Interviewer: The target is the pyrimidine 5'-nucleotidase YjjG from Flavobacteriia, with this sequence: MLAINSLTTLFFDLDHTLWDFETNSAMTFQKIFNEEKINFSLERFIETYSPINHDCWKRYRNNKITHQELRVQRLERTFQALEYSCSPELLDRINQRYVDYLSDFTQLFEGTQQLLFKLGKRYEMHIITNGFDTVQYHKMNNSGLQPFFGKVFTAEGVGFKKPSPQIFEFALNDTGKKASESLMIGDSLEADVEGALNVSMQAIHFNSHGESVHNLCPIVYSMKELERLLL

The starting nanobody, numbered sequentially rather than by an antibody scheme, is: QVQLQESGGGLVQAGGSLRLSCAASGIILSEAFVAWYRQTPGKQRERIAIIHLGGSIHYVDSVKGRFTISRDDAKNTMYLQMNSLIPEDTAVYYCNLLALLRGKLYSFWGRGTQVTVSS

Predicted starting complex, target first:
Amino acid sequence: MLAINSLTTLFFDLDHTLWDFETNSAMTFQKIFNEEKINFSLERFIETYSPINHDCWKRYRNNKITHQELRVQRLERTFQALEYSCSPELLDRINQRYVDYLSDFTQLFEGTQQLLFKLGKRYEMHIITNGFDTVQYHKMNNSGLQPFFGKVFTAEGVGFKKPSPQIFEFALNDTGKKASESLMIGDSLEADVEGALNVSMQAIHFNSHGESVHNLCPIVYSMKELERLLL
Amino acid sequence: QVQLQESGGGLVQAGGSLRLSCAASGIILSEAFVAWYRQTPGKQRERIAIIHLGGSIHYVDSVKGRFTISRDDAKNTMYLQMNSLIPEDTAVYYCNLLALLRGKLYSFWGRGTQVTVSS
Repeated sequence: MLAINSLTTLFFDLDHTLWDFETNSAMTFQKIFNEEKINFSLERFIETYSPINHDCWKRYRNNKITHQELRVQRLERTFQALEYSCSPELLDRINQRYVDYLSDFTQLFEGTQQLLFKLGKRYEMHIITNGFDTVQYHKMNNSGLQPFFGKVFTAEGVGFKKPSPQIFEFALNDTGKKASESLMIGDSLEADVEGALNVSMQAIHFNSHGESVHNLCPIVYSMKELERLLL
Repeated sequence: QVQLQESGGGLVQAGGSLRLSCAASGIILSEAFVAWYRQTPGKQRERIAIIHLGGSIHYVDSVKGRFTISRDDAKNTMYLQMNSLIPEDTAVYYCNLLALLRGKLYSFWGRGTQVTVSS
């Protein structure tokens, strides 16, 4: 049960929670495939890519691969699994263009901006993300999210990744907020929910991926459901 | 109709101060997110200071400690006090207001006012 009456501050994850990463990523790959004249089913690519990308991010969070290895391995593993022959030169171009184009796409989950406006009446709001400084900045600017948030704490900028307690503790200290009055909203059970609970923050799991249910905190599947919890 | 009118810009020597004002009509500032942005040629507008609906204030690092955003609800006017100005502060400054009207989100901008900091 959430202790809503004590909350003053909300911390949001960006990707898969506010910014519709899967849709924007698919649009990015469609553009790249068109430009490089890759004659391969985008749907099959995305179906293979999404679980591999998820695994690469998990390994990155657990310090089993570096950031650079993550960027390369997710594409390599995907093309290998699809048995699509991809030269090292083509792989490098796809990787660079993905980074260059991704933040140009601006899809948010339905109702996001309207809800953030309403929440801004009651709550101070900030971002905690495992993403990278420049990329997350452009996503927020291009999608119109920047006005709603005071500060953006990135793994790159702070030097620690979620679920490490240090990034949550840094965010609380830098904003001058108490864990007992703060709530984390994110899509990752490990990084967002468990990470926040381990530092005595409250949590809501924004289950944008159809993940398994649990009893650690409330689970929501839309901005409408999130609004009903936070009013 | 919503109108935002900036004033107070101009030419100033490095180390000097300016106070920008943004008078609003057609909307109540205390019911909106209010912010100052700046833009140099060839770059995106940068939000440099904001007052959130709940009253919290945030600054980008490059102006923190030198600039102060404030709002006078009785005059429906927001301000930006700019101290210890440096040439890198040279830009067009815009006031911005983000409001929810009849369930739809609107962003309102002033025309901008030039600030030029000479060395």

Designer: All the structures and binding effects here come from computation, and none is a measurement.

Interviewer: The first variant changes the nanobody's Ser56 to Thr and Gly103 to Tyr. Ser56, in CDR2, rests against the target's Glu124, while Gly103, in CDR3, only grazes its Gln114. What happens?

Designer: Predicted binding is greatly reduced, and no reliable binding arrangement emerges. Added bulk or the loss of glycine's flexibility could be responsible, but the two substitutions can't be separated. The starting design remains the running best.

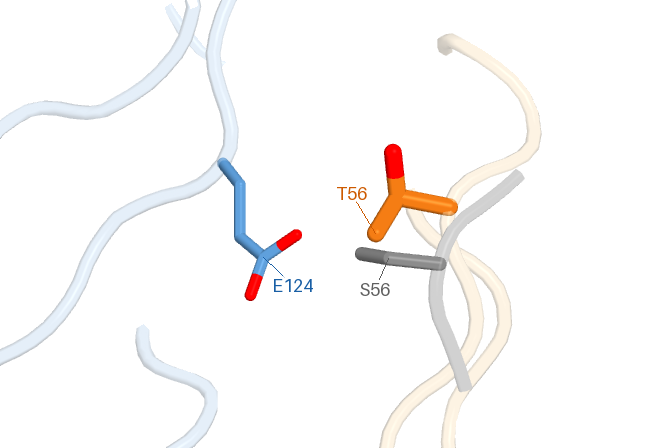
Ser56 to Thr beside the target's Glu124, with the old side chain gray, the new one orange and target residues blue. Throughout, dashed lines are the polar contacts of just the one model drawn; the text goes by what most predictions agree on, which may be fewer bonds.

Interviewer: What about Leu105 to Lys alone? This CDR3 leucine lies against the target's Gln113 and Phe117.

Designer: That is expected to reduce affinity sharply, and the nanobody can't be placed with confidence. Leucine can shield an aromatic ring from water, whereas lysine's charged tip needs to stay hydrated. The position probably calls for a nonpolar side chain, so Leu105 stays.

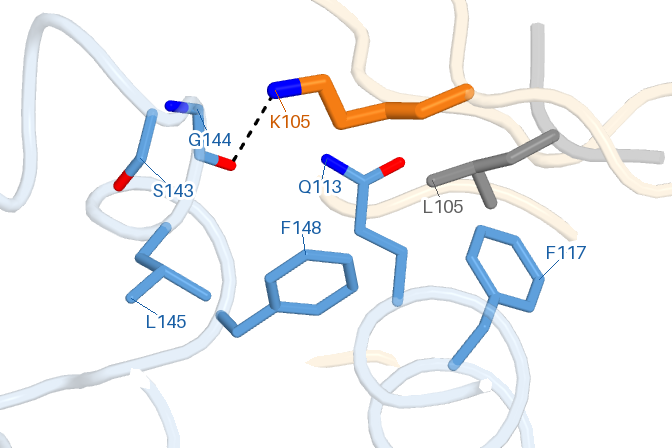
Leu105 to Lys, with target residues including Gln113, Phe117 and Phe148.

Interviewer: Next come Phe33 to Arg and Ser56 to Asn. Phe33, in CDR1, contacts the target's Phe117 and Phe148, and Ser56 still sits against its Glu124.

Designer: The modelled interaction gets much weaker, again without a dependable arrangement, and both are discarded. A charge pressed against two phenylalanines is a plausible cause, though this pair doesn't establish it.

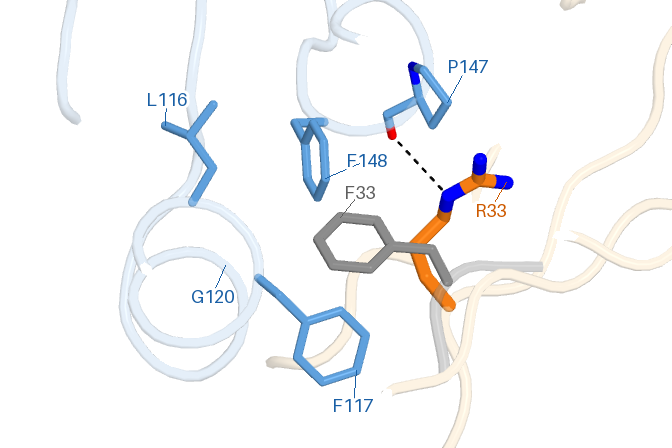
Phe33 to Arg near the target's Phe117, Pro147 and Phe148.

Interviewer: Suppose we take Phe33 to Ile, at that same aromatic patch, with Gly54 to Arg. The CDR2 glycine makes a backbone-to-backbone hydrogen bond with the target's Gly120.

Designer: Predicted binding is improved, and this becomes the running best. Ile33 keeps both phenylalanine contacts and adds the target's Pro147. Arg54 lies along the target's Lys121, Arg122 and Tyr123, hydrogen bonding to the backbone of Arg122. Elsewhere, the nanobody's Lys64 is no longer near the like charge of the target's Lys151, though its Arg47 loses a hydrogen bond. Broader packing may explain the gain, but neither substitution can claim it alone.

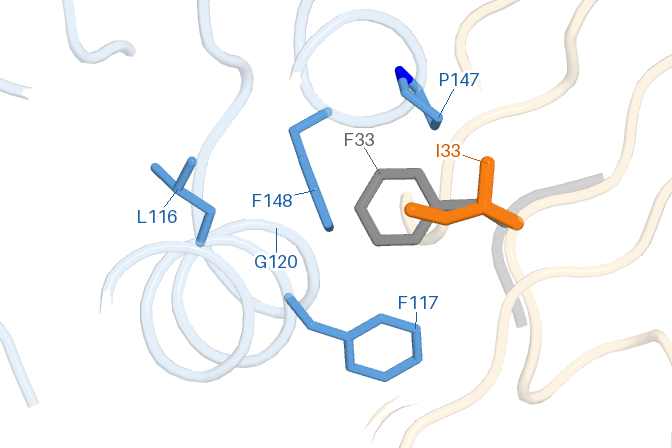
Phe33 to Ile among the target's Leu116, Phe117, Pro147 and Phe148.

Interviewer: From there, how do Arg54 to Lys and Leu100 to Phe fare? Arg54 has the contacts you just described, and Leu100, in CDR3, touches the target's Gln114, Phe117 and Lys118.

Designer: They are expected to reduce affinity, so neither is kept. Lys54 reproduces arginine's contacts, while Phe100 loses the target's Lys118. The rigid ring may fit less well than leucine, although lysine could share the blame. New framework contacts with the target's Tyr137 and His138 don't make up the difference.

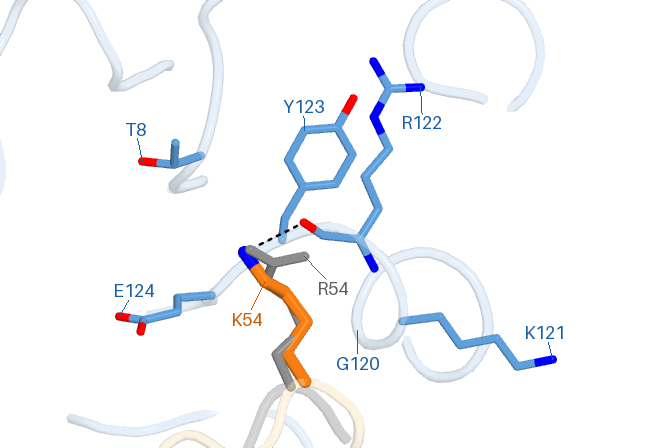
Arg54 to Lys alongside the target's Lys121, Arg122 and Tyr123.

Interviewer: Now take Leu100 to Asn with Leu105 to Gly. Between them, these leucines cover the target's Gln113, Gln114, Phe117 and Lys118.

Designer: Predicted binding is severely reduced, leaving no trustworthy model of the complex. One leucine becomes polar and the other loses its side chain, which likely strips much of the nonpolar cover from the target's Phe117. The running best keeps both leucines.

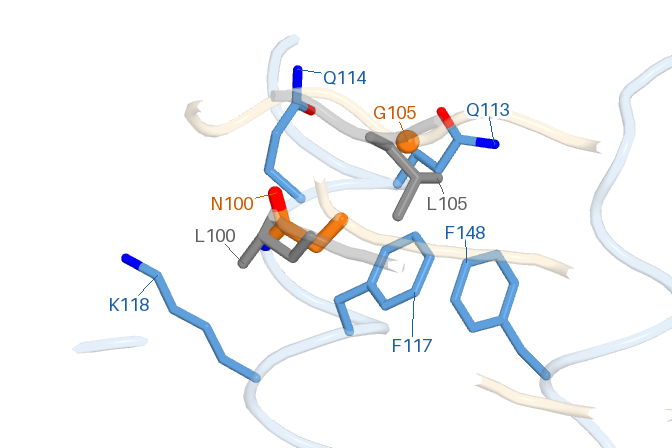
Leu100 to Asn and Leu105 to Gly, with target residues including Gln114, Phe117 and Lys118.

Interviewer: And His58 to Phe? In the running best, this CDR2 histidine only brushes the target's Gly150 and Lys151.

Designer: The modelled interaction gets stronger, and Phe58 is carried forward. Its ring packs against the target's Glu124, His126, Gly150 and Lys151. The nanobody's Arg47 also gains hydrogen bonds to the backbone of the target's Phe149 and Gly150, and its Ser56 gains one to Glu124. A larger, less polar ring seems to settle better on these strands, since even charged residues offer carbon stems to pack against.

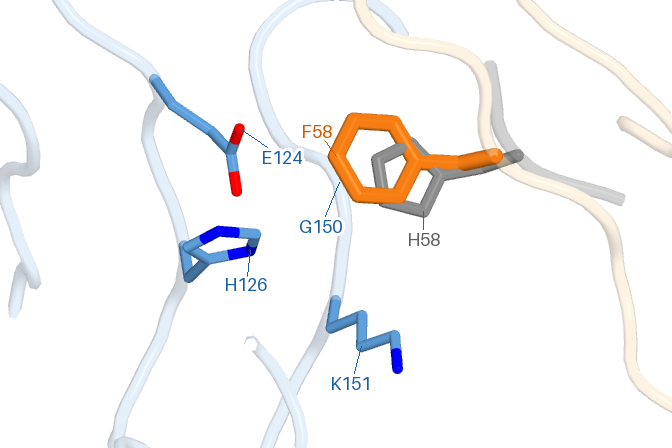
His58 to Phe by the target's Glu124, His126, Gly150 and Lys151.

Interviewer: The next variant pairs Leu53 to Asn with Phe58 to Tyr. Leu53, in CDR2, meets the target's Phe117, Gly120 and Lys121, and Phe58 has those four contacts.

Designer: Predicted binding is reduced, and the running best stands. Asn53 hydrogen bonds to the backbone of the target's Phe117 and Lys121 but stops packing against Phe117. Tyr58 hydrogen bonds to the target's Glu124 and loses Lys151. Polar groups give up water to form such bonds, so the new ones may not repay the lost packing.

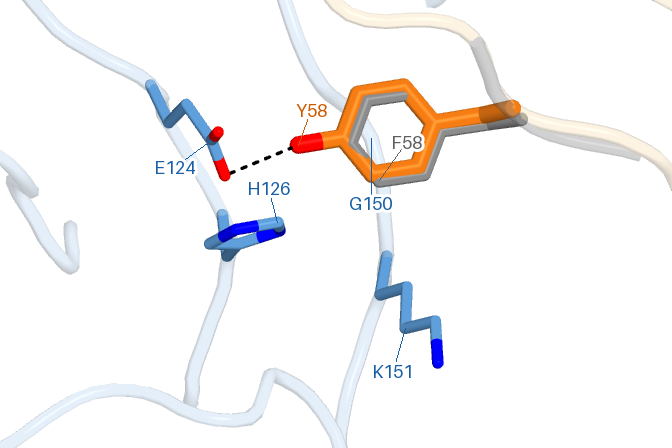
Phe58 to Tyr, shown with the target's Glu124, His126, Gly150 and Lys151.

Interviewer: What does Leu53 to Phe do by itself, starting from that contact with the target's Phe117, Gly120 and Lys121?

Designer: Predicted binding is essentially unchanged. Phenylalanine touches the same three residues, suggesting that the site accepts a larger nonpolar group without rewarding it. Leu53 stays.

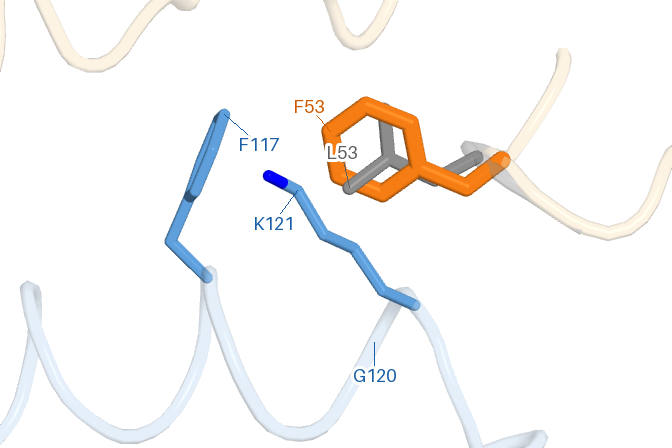
Leu53 to Phe next to the target's Phe117, Gly120 and Lys121.

Interviewer: Consider Ile33 to Thr with Arg54 to Asn. Ile33 sits on the target's Phe117, Pro147 and Phe148, and Arg54 runs along its Gly120 through Tyr123, bonding to the Arg122 backbone.

Designer: The modelled interaction stays about as strong, and the pair isn't adopted. Thr33 only skims the target's Phe117 and Pro147, while Asn54 hydrogen bonds to the backbone of its Gly120 and Tyr123. The nanobody's His52 and Leu98 pick up contacts with the target's Phe148 and Phe117, respectively, perhaps compensating. So isoleucine and arginine don't appear indispensable.

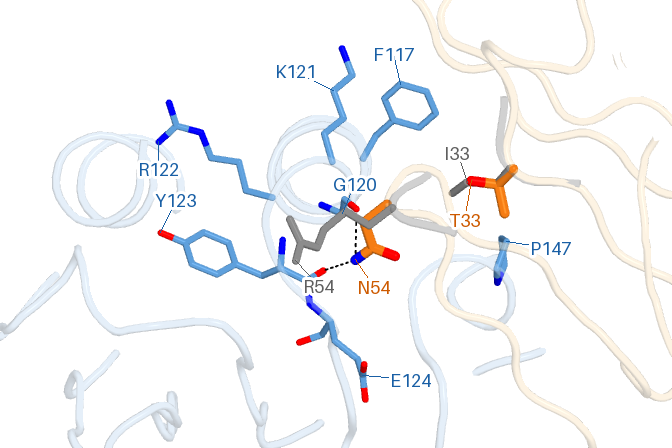
Arg54 to Asn and Ile33 to Thr, with target residues including Phe117, Gly120, Tyr123 and Pro147.

Interviewer: How about Phe58 to Pro and Ala99 to Val? Phe58 spans the target's Glu124, His126, Gly150 and Lys151, while Ala99, in CDR3, hardly reaches its Phe117.

Designer: This is expected to reduce affinity, and both are dropped. Pro58 retains only the target's Gly150, and Val99 is as peripheral as alanine. The nanobody's Arg47 and Ser56 each lose a hydrogen bond too. Losing the aromatic ring's coverage is the likelier cause, though valine isn't cleared.

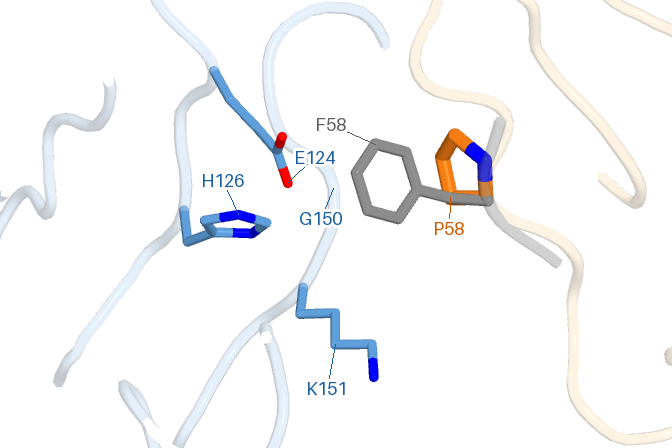
Phe58 to Pro, with the target's Glu124, His126, Gly150 and Lys151.

Interviewer: Then there is His52 to Pro. This CDR2 histidine hydrogen bonds to the backbone of the target's Pro147 and leans on its Phe149.

Designer: Predicted binding is more or less unchanged. Pro52 has no persistent contact with the target, but the nanobody's Arg54 and Ser56 gain backbone hydrogen bonds with the target's Gly120 and Glu124. The loop may adjust enough to offset the loss. His52 is retained.

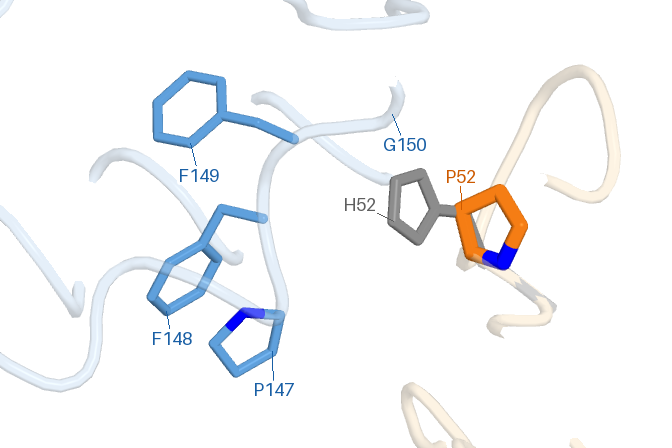
His52 to Pro near the target's Pro147, Phe148, Phe149 and Gly150.

Interviewer: What happens with Glu31 to Tyr, in CDR1, where the glutamate makes only glancing contact with the target's Phe117?

Designer: The modelled interaction hardly shifts, so Glu31 stays. Tyrosine makes the same marginal contact, and the position is probably too far out for its chemistry to matter much.

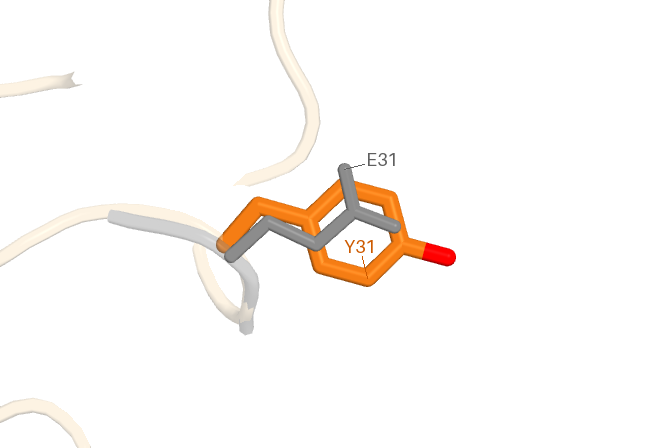
Glu31 to Tyr, with no target residue near enough to be drawn.

Interviewer: Now Ser56 to Asn comes with Leu105 to Ile. Ser56 hydrogen bonds to the target's Glu124, and Leu105 rests on its Gln113 and Phe117.

Designer: Together they are expected to enhance affinity, giving a new running best. Asn56 scarcely contacts the target's Glu124, but Ile105 keeps leucine's partners and adds Gln114. The nanobody's Leu98 and Leu100 also gain contacts with the target's Phe117 and Gln114, respectively. Closer CDR3 packing on this helix is a reasonable explanation, though isoleucine's effect isn't isolated. Asn56 is evidently tolerated here, which casts more suspicion on Arg33 in their earlier pairing.

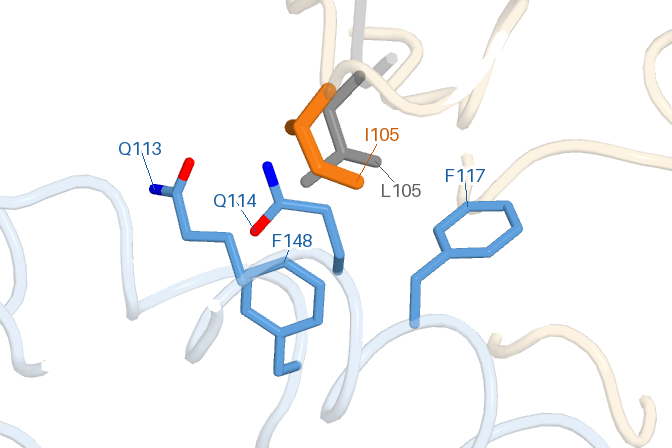
Leu105 to Ile beside the target's Gln113, Gln114, Phe117 and Phe148.

Interviewer: And Phe58 to Met with Ala99 to Pro? Phe58 still covers its four target residues, and Ala99 still just grazes the target's Phe117.

Designer: The modelled interaction gets far weaker, so neither is kept. Met58 holds the target's Gly150 and Lys151 but loses Glu124 and His126, and Pro99 remains marginal. The nanobody's Leu98 comes off the target's Phe117, and its Gln44 loses hydrogen bonds to the target's Asn141 and Asn142. The missing ring, a CDR3 backbone constrained by proline, or both could be responsible.

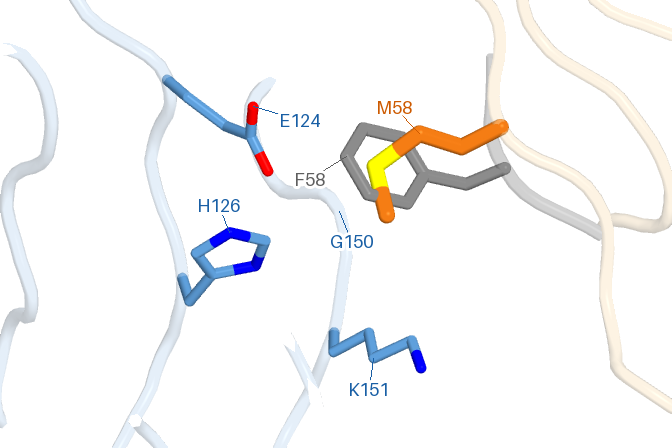
Phe58 to Met against the target's Glu124, His126, Gly150 and Lys151.

Interviewer: Which design comes out best overall?

Designer: The one carrying Phe33 to Ile, Gly54 to Arg, Ser56 to Asn, His58 to Phe and Leu105 to Ile. Its predicted binding is greatly improved over the start, and its interface is modelled with confidence. Its sequence is: QVQLQESGGGLVQAGGSLRLSCAASGIILSEAIVAWYRQTPGKQRERIAIIHLRGNIFYVDSVKGRFTISRDDAKNTMYLQMNSLIPEDTAVYYCNLLALLRGKIYSFWGRGTQVTVSS

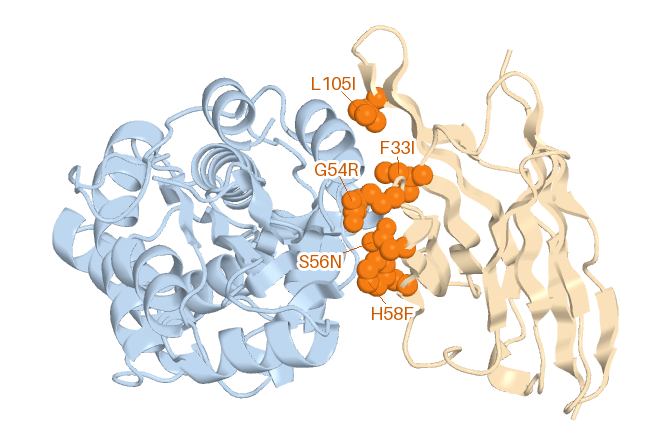
The whole final complex, with the target pale blue, the nanobody pale orange and side chains that differ from the start as orange spheres.

Interviewer: So what does this target want from a binder?

Designer: The predictions favor nonpolar cover around the target's Phe117, Pro147 and Phe148, supplied by the nanobody's Ile33, Ile50, Leu53, Leu98, Leu100 and Ile105. They also favor phenylalanine at binder position 58, lying across the target's Glu124, His126, Gly150 and Lys151. Around these, the nanobody's Arg47 and Arg54 hydrogen bond to the target's backbone, and its Gln44 to the target's Asn141 and Asn142. Binder positions 31 and 52 look permissive, 53 accepts phenylalanine, and Thr33 with Asn54 is tolerated.

The clearest thing to avoid is lysine at binder position 105. With less certainty, because the substitutions come in pairs, the predictions also disfavor a charge at 33, stripping the nonpolar side chains from 100 and 105, losing the aromatic ring at 58, and trading packing for hydrogen bonds at 53 and 58.